A leucine on a helix of the target sat in the middle of this binding site, with a phenylalanine and isoleucines close by and arginines around them. The target was a GIY-YIG domain-containing protein from Candidatus Dojkabacteria, possibly just one domain of it, and the binder was a 77-residue minibinder. All the structures and binding effects described here were computed, and none was measured.

Target sequence: MNFITPLRFIEVLNISSTKACVYYLHNNTVLPIIKIGVAHEGMLKDRLRKEIRTKGSSKATHFSFIETDSIRDAILIAEKEICIFNPIGNKAKQELVRVQQIEARV

Starting binder: MDVGKEVVKAFREYDERGIKLSEEDIKRIGKRLYRSLKRRYGDRFTDENKDELNDMLYDVFTLNIKFQKDKKIFFLN

In silico complex, binder last:
Amino acid sequence: MNFITPLRFIEVLNISSTKACVYYLHNNTVLPIIKIGVAHEGMLKDRLRKEIRTKGSSKATHFSFIETDSIRDAILIAEKEICIFNPIGNKAKQELVRVQQIEARV
Amino acid sequence: MDVGKEVVKAFREYDERGIKLSEEDIKRIGKRLYRSLKRRYGDRFTDENKDELNDMLYDVFTLNIKFQKDKKIFFLN
């Protein structure tokens, strides 16, 4: 199967996905993953536009994403993958709490 | 109409080549894009589309300055 090639951040403006997503922030290559996040249905573009403006993600230059059938699926994938990849952008307690807060609202 | 697609088309090559655009460059390119879209789509280019275009031009500007490092900093009172 084809892995998602990271796209430059300018391509965020061209996003048309309407599904719940897991998104990944990168620098040039798939690995290392800088940050993992989730977006509710229809919110991927807005979430990634916020990442562009956030100083904490200033080292990332690229992104990728996968579509999921629900926000709950996205959260489960993201929690698992944060544990596996231990991205530097997710090491702060605040970032882990943010993912858990999204799950609680589902 | 997909305003984001048009903005990406206007700026992608600059971004890929690492060409840094000034605020004035972005305004000039943005105004040209606005006029082109207004001409192409007429009444289908809404005020909401114009607002969306402005917001996305700000995103282009933000990306352009986000990767500027090595600026000399003067700490003067």
């Amino acid at each position: 199967m084809n892995f998602i090639t990271p796209l430059r951040f300018i391509e965020v403006l061209n996003i048309s996905s309407t599904k719940a997503c897991v998104y990944y922030l990168h620098n040039n290559t798939v690995l290392p993953i800088i940050k993992i996040g989730v977006a509710h249905e229809g919110m991927l573009k807005d979430r990634l536009r916020k990442e562009i403006r956030t100083k904490g993600s200033s080292k990332a230059t690229h992104f990728s994403f996968i579509e999921t059938d629900s926000i709950r699926d996205a959260i489960l994938i993201a929690e698992k993958e944060i544990c596996i990849f231990n991205p530097i952008g997710n090491k702060a307690k605040q970032e882990l709490v943010r993912v858990q807060q999204i799950e609680a609202r589902v | 109409m997909d305003v984001g697609k048009e903005v990406v088309k206007a700026f992608r090559e600059y971004d890929e080549r690492g060409i840094k655009l000034s605020e004035e460059d972005i305004k000039r390119i943005g105004k040209r894009l606005y006029r082109s879209l207004k001409r192409r789509y007429g009444d289908r280019f809404t005020d909401e589309n114009k607002d969306e275009l402005n917001d996305m031009l700000y995103d282009v500007f933000t990306l352009n300055i986000k990767f500027q490092k090595d600026k000399k900093i003067f700490f003067l009172n």

At the start, binder helix 1 placed Val8 against the target's Leu13 and Asn14, while Arg12 and Asp15 formed salt bridges with target Glu11 and Arg8, respectively. From binder helix 3, Met56 and Asp59 met target Leu13, Asp59 also paired with target Arg49 and Arg53, and Leu63 rested on the target's Phe9, Ile10 and Ile52. Each candidate added binder mutations to the best design so far and was compared with it.

With T62V+Q68E, the modelled interaction got stronger. On helix 3, Thr62 had leaned on target Arg53, whereas valine, with a methyl in place of the hydroxyl, met the hydrophobic target Ile52. Binder Asp55 also gained a backbone hydrogen bond with Arg53. Loop position 68 had no lasting contact either way, so valine seemed the likelier cause, though it was not tested alone. Both mutations were kept.

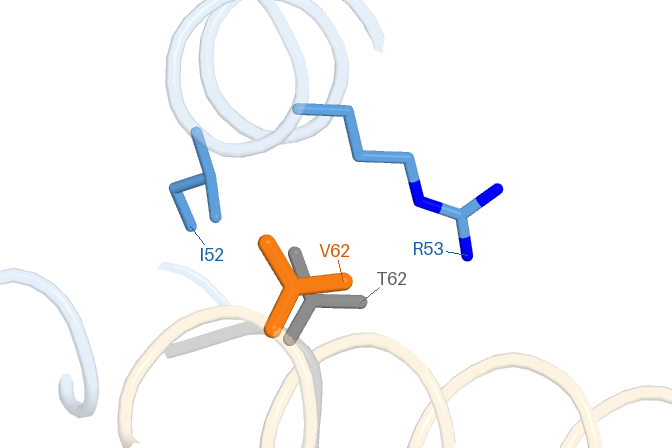
T62V beside target Ile52 and Arg53, with the old side chain in gray, the new one in orange and target residues in blue. Here and below, any dashes link polar atoms that lie close in one sampled model; only those that persist from model to model count as bonds in the text.

V8K+K66E gave a far poorer predicted binder, which the model could not place reliably. Val8 had covered target Leu13 and Asn14, while loop residue Lys66 by then only grazed target Ile52 and Thr54. Putting a charge against the leucine may have been costly, but the charge reversal at 66 could have contributed.

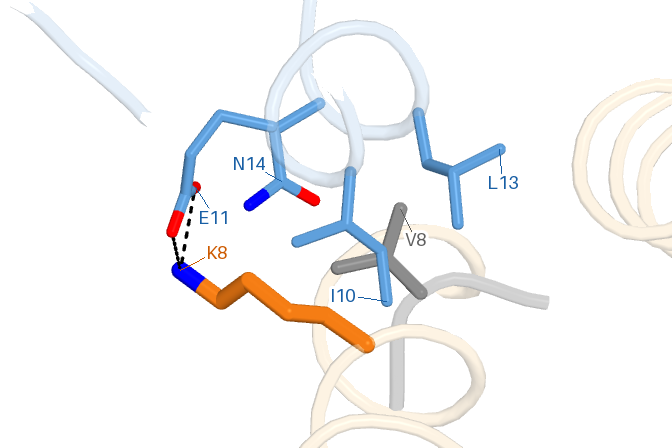
V8K with target Ile10, Glu11, Leu13 and Asn14.

The candidate with L63W+K69P was less likely to bind, by the model. Tryptophan kept the leucine's partners and reached target Leu13, and binder Val8 picked up target Ile10. However, binder Asp59 lost Leu13 and Val62 lost target Ile52, suggesting that the bulky ring displaced its neighbours. Loop position 69 stayed clear of the target, although proline could have altered the backbone.

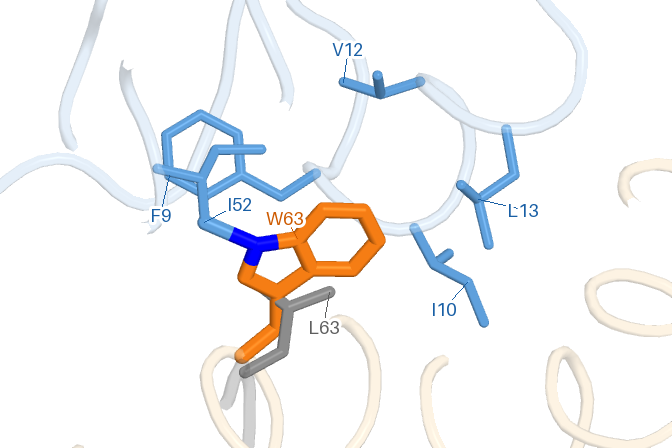
L63W among target Phe9, Ile10, Val12, Leu13 and Ile52.

L63M+I65G produced a better predicted binder. Methionine also extended the contacts from target Phe9, Ile10 and Ile52 to Leu13, without the losses seen with tryptophan, perhaps because a slim, flexible chain fitted more easily. Loop position 65 made no persistent contact, but an indirect effect of glycine could not be excluded. This became the best design so far.

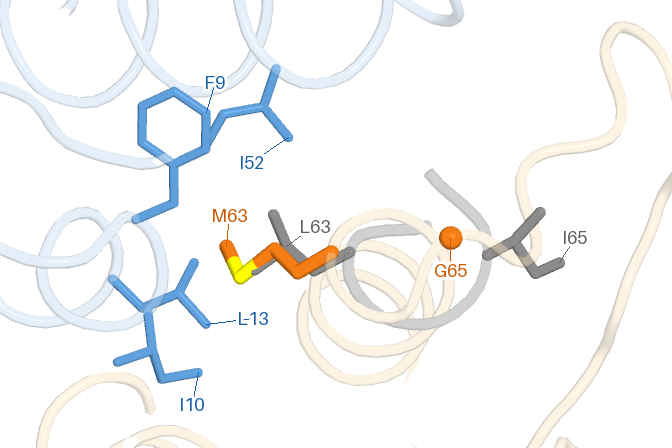
L63M and I65G, shown with target Phe9, Ile10, Leu13 and Ile52.

The modelled interaction weakened sharply with E16R+M56L. On helix 1, Glu16 had brushed target Arg8, and arginine, which shares that residue's charge, made no stable contact. Leu56 still met target Leu13 as methionine had, but binder Val7 lost its contact there. Charge repulsion and altered packing around Leu13 were both plausible causes.

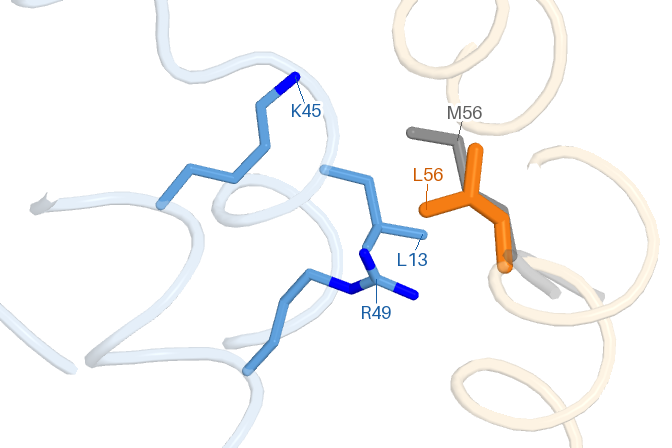
M56L near target Leu13, Lys45 and Arg49.

M56E+D59E made the design much less likely to bind, by the model, and left no dependable pose. Both original residues had touched target Leu13, and Asp59 had bridged to target Arg49 and Arg53. Glutamate at 56 replaced a hydrophobic chain with a charge, while at 59 it kept the charge but added length, possibly upsetting those bridges.

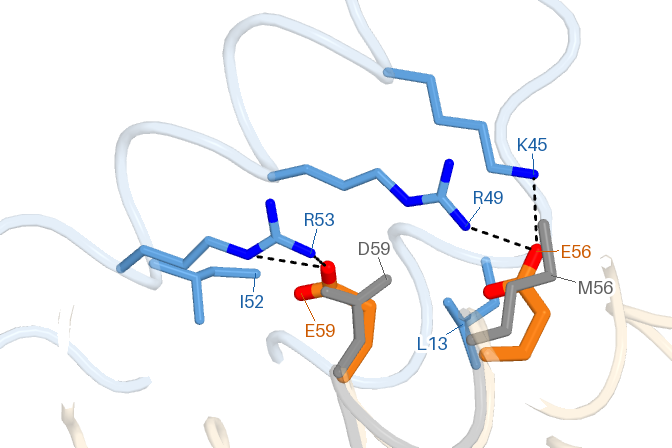
D59E and M56E with target Leu13, Lys45, Arg49, Ile52 and Arg53.

D15N+E16M was a much poorer predicted binder. Asn15 still lay against target Arg8 and Ile10 but, being neutral, lost the salt bridge to Arg8. Met16 only skimmed that arginine, as glutamate had. Removing both negative charges beside it may have mattered more than removing either would have.

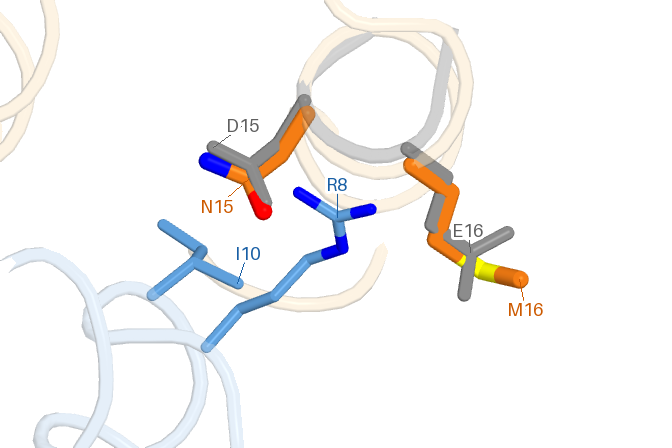
D15N and E16M beside target Arg8 and Ile10.

For M56Q+M63A, the modelled interaction was far weaker and the binder's placement uncertain. Met56 had covered target Leu13, and Met63 had spanned target Phe9, Ile10, Leu13 and Ile52. A polar glutamine and a tiny alanine probably left too little hydrophobic surface to hold that patch.

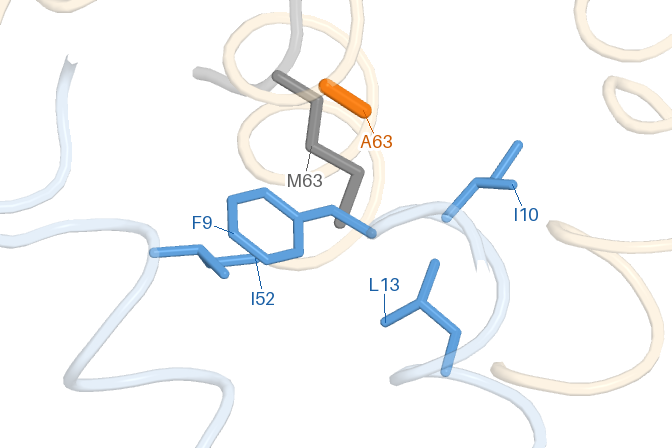
M63A facing target Phe9, Ile10, Leu13 and Ile52.

By the model, R12K+D59Y was far less likely to bind, and no convincing complex emerged. Lysine retained the charge that Arg12 had offered target Glu11, though with less reach. Tyrosine was the more drastic substitution, putting a large neutral ring where Asp59 had paired with target Arg49 and Arg53.

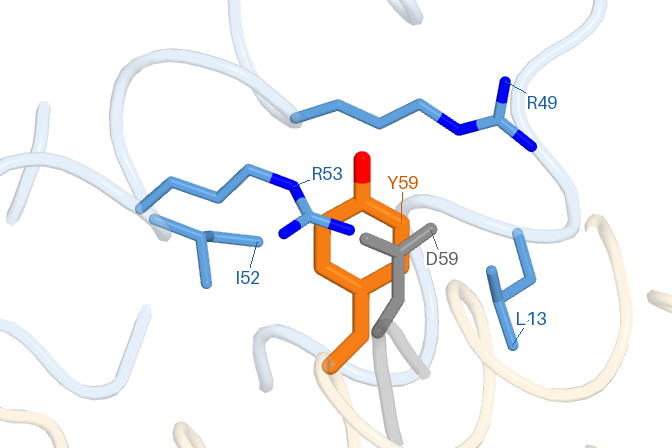
D59Y with target Leu13, Arg49, Ile52 and Arg53.

D15S+F67L left the modelled interaction about as strong as before. Ser15 stayed against target Ile10 but gave up target Arg8, salt bridge included. In the loop, Leu67 lost the phenylalanine's faint contact with target Arg53, while binder Phe11 settled onto Ile10, perhaps compensating. The Asp15 bridge thus looked dispensable here, with Glu16 still present. Neither mutation was kept.

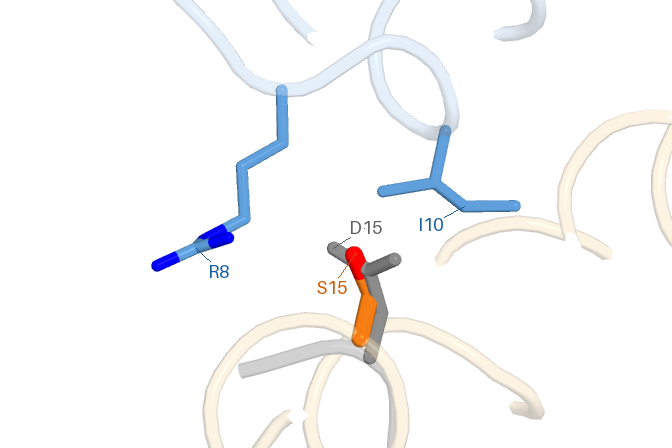
D15S next to target Arg8 and Ile10.

E16V+D59S yielded a far poorer predicted binder with no trustworthy pose. Valine removed the acid near target Arg8, and serine could not replace the salt bridges from Asp59 to target Arg49 and Arg53. Since serine is small, lost charge seemed a better explanation than crowding.

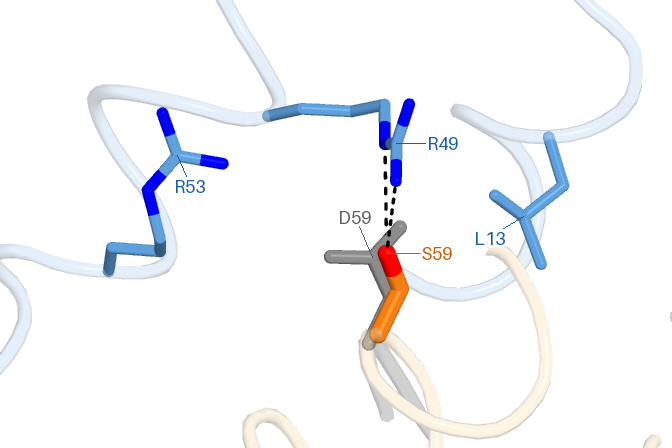
D59S with target Leu13, Arg49 and Arg53.

With E16D+D55Y, the modelled interaction became much weaker, and the docking was again unreliable. Position 16 stayed acidic but got shorter. On helix 3, Asp55 had made a backbone hydrogen bond with target Arg53, and tyrosine introduced bulk and removed a negative charge in that basic region, which may have been the larger disturbance.

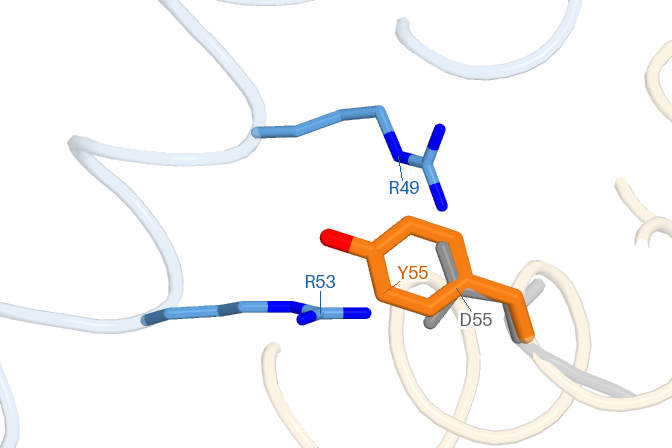
D55Y near target Arg49 and Arg53, with the variant laid onto the earlier design's pose.

M63A+F67Y was much less likely to bind, by the model. Ala63 only grazed target Phe9 and Ile52, losing the methionine's contacts with target Ile10 and Leu13. Tyr67 found target Arg8 and Thr61, and binder Phe11 met Ile10, but these additions apparently could not make up for the poorly filled hydrophobic patch.

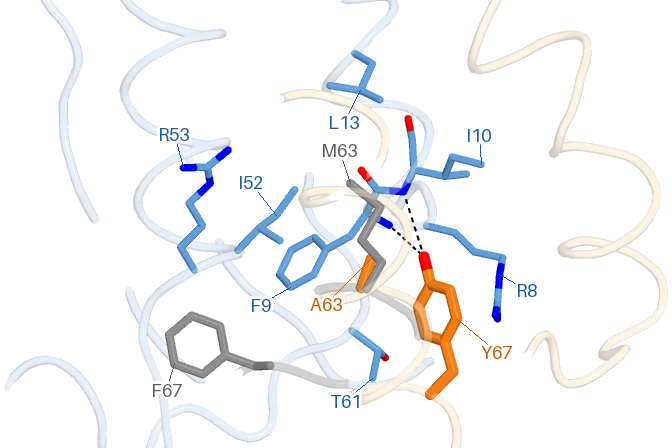
M63A and F67Y with target Arg8, Phe9, Ile10, Leu13, Ile52, Arg53 and Thr61.

M56Q+D59E weakened the modelled interaction greatly, leaving the binder without a well-defined position. Unlike the earlier glutamate, Gln56 was neutral, so a charge at 56 was not needed for such a drop. Lost hydrophobic cover on target Leu13 and a longer acid facing target Arg49 and Arg53 both remained possible reasons.

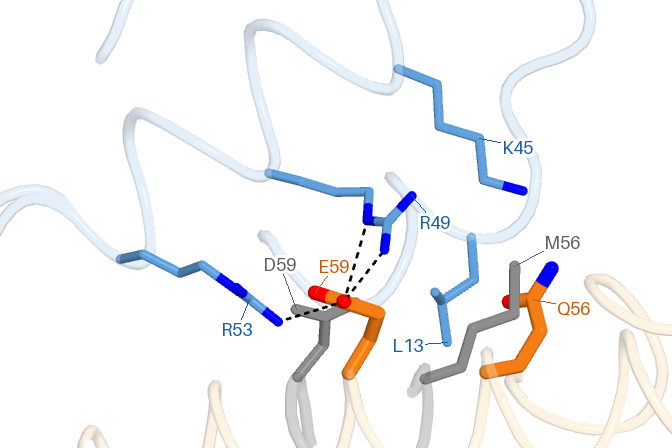
D59E and M56Q with target Leu13, Lys45, Arg49 and Arg53.

F11L+Y58F made a considerably poorer predicted binder. On helix 1, Leu11 lost the phenylalanine's light touch on target Ile10. On helix 3, Tyr58 had lain against target Arg53, and without its hydroxyl the ring no longer held that contact. These modest changes did not fully explain so large a drop.

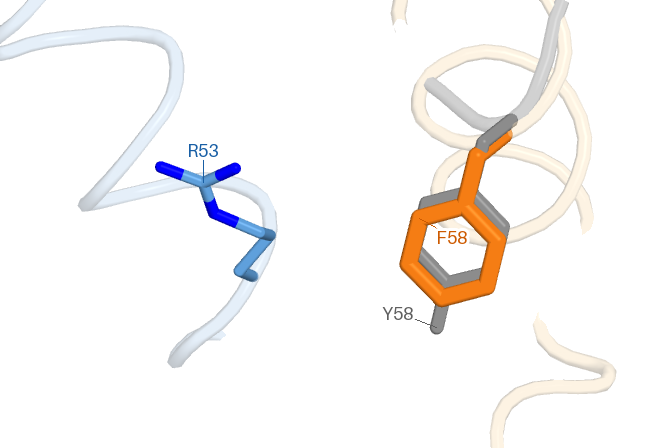
Y58F beside target Arg53.

The model rated D15Y+F67D far less likely to bind. Tyr15 kept target Ile10 but lost target Arg8, and Asp67 lost the marginal contact with target Arg53. D15S+F67L had shed the same contacts at little predicted cost, so the bulk at 15 or the charge at 67 was the more probable difference.

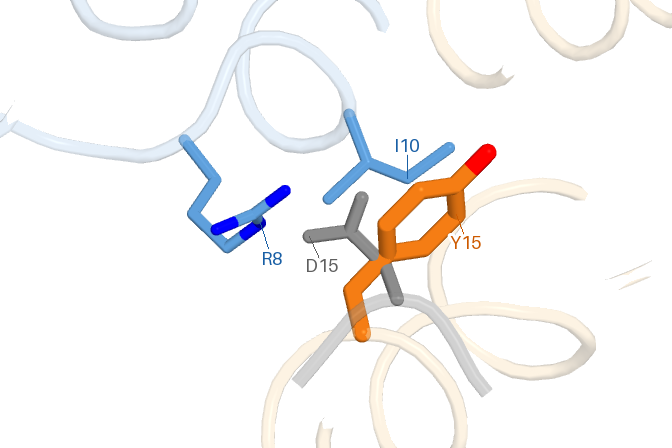
D15Y with target Arg8 and Ile10.

M63I+K66Y strengthened the modelled interaction. Ile63 held target Phe9, Ile10 and Ile52 but no longer reached target Leu13, and loop position 66 had no regular contact before or after. Binder Glu16 also came near the like-charged target Glu11. The contacts did not explain the gain, though the more rigid isoleucine may have fitted the patch well. Both mutations were carried forward.

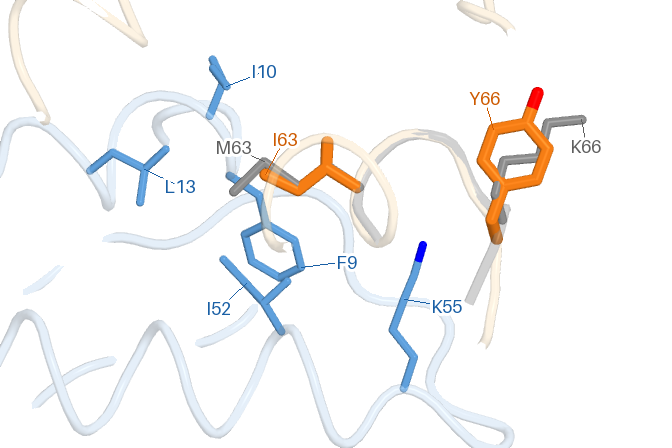
M63I and K66Y with target Phe9, Ile10, Leu13, Ile52 and Lys55.

G4Q+D59V was a much poorer predicted binder, and its pose could not be established. Gly4 on helix 1 had lain just within reach of target Leu13, so glutamine may have crowded it. Valine could in principle suit that leucine, but had no charge to replace the bridges from Asp59 to target Arg49 and Arg53.

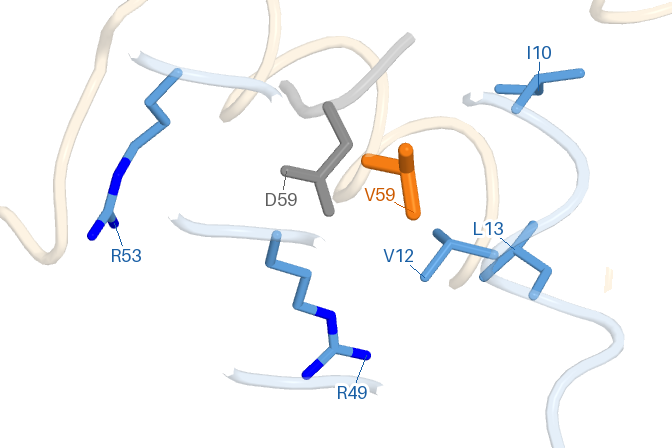
D59V with target Ile10, Val12, Leu13, Arg49 and Arg53.

D55H+I63L left the design far less likely to bind, by the model. Asp55 had by then formed salt bridges with target Arg49 and Arg53 alongside its backbone hydrogen bond, whereas histidine merely brushed Arg49. Leu63 kept the same hydrophobic partners as isoleucine, which pointed to the lost aspartate as the main cause without proving it.

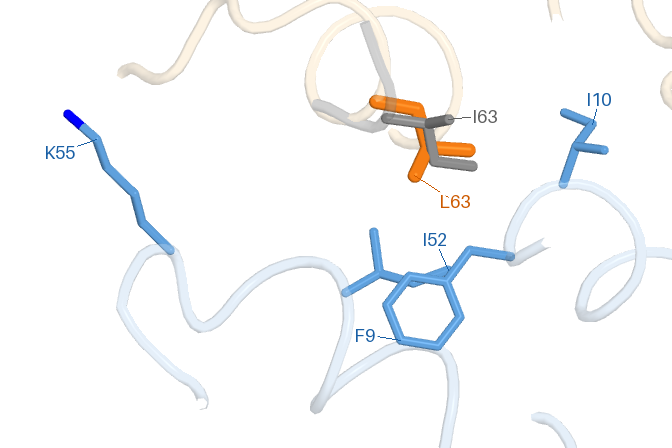
I63L with target Phe9, Ile10, Ile52 and Lys55.

The best design overall was the one reached with M63I+K66Y, which differed from the start by T62V+L63I+I65G+K66Y+Q68E. It was a far better predicted binder than the starting design, and its interface was modelled with confidence.

Final binder: MDVGKEVVKAFREYDERGIKLSEEDIKRIGKRLYRSLKRRYGDRFTDENKDELNDMLYDVFVINGYFEKDKKIFFLN

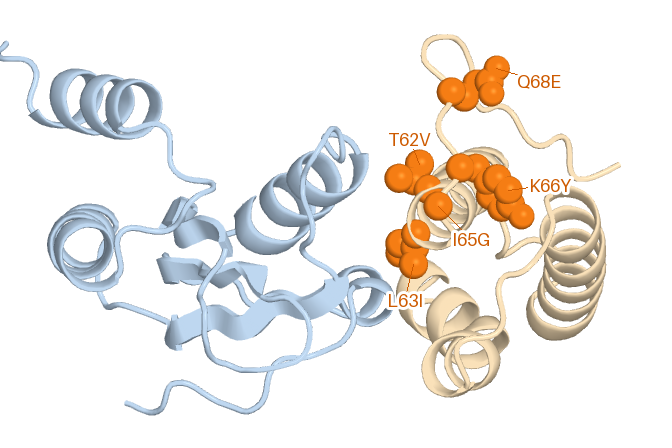
The final complex, with the target in pale blue, the binder in pale orange and the side chains that differ from the start as orange spheres.

Taken together, the predictions favored hydrophobic cover for the target's Phe9, Ile10, Leu13 and Ile52. Binder Val7, Val8 and Met56 covered Leu13, Val62 met Ile52, and position 63 did best with a medium-sized hydrophobic chain such as isoleucine or methionine. Candidates with alanine or tryptophan at 63, lysine at 8, or a replacement for Met56 all fared worse.

The predictions also favored short acids at binder positions 55 and 59 opposite target Arg49 and Arg53, with Tyr58 alongside. Every candidate that replaced either aspartate fell sharply, even with glutamate at 59. On helix 1, they favored keeping Arg12 opposite target Glu11 and retaining Glu16, despite its slight contacts, while position 15 tolerated serine. Because mutations always came in pairs, these preferences were inferences, but the clearest things to avoid were stripping hydrophobic cover from the patch and removing the aspartates facing the target's arginines.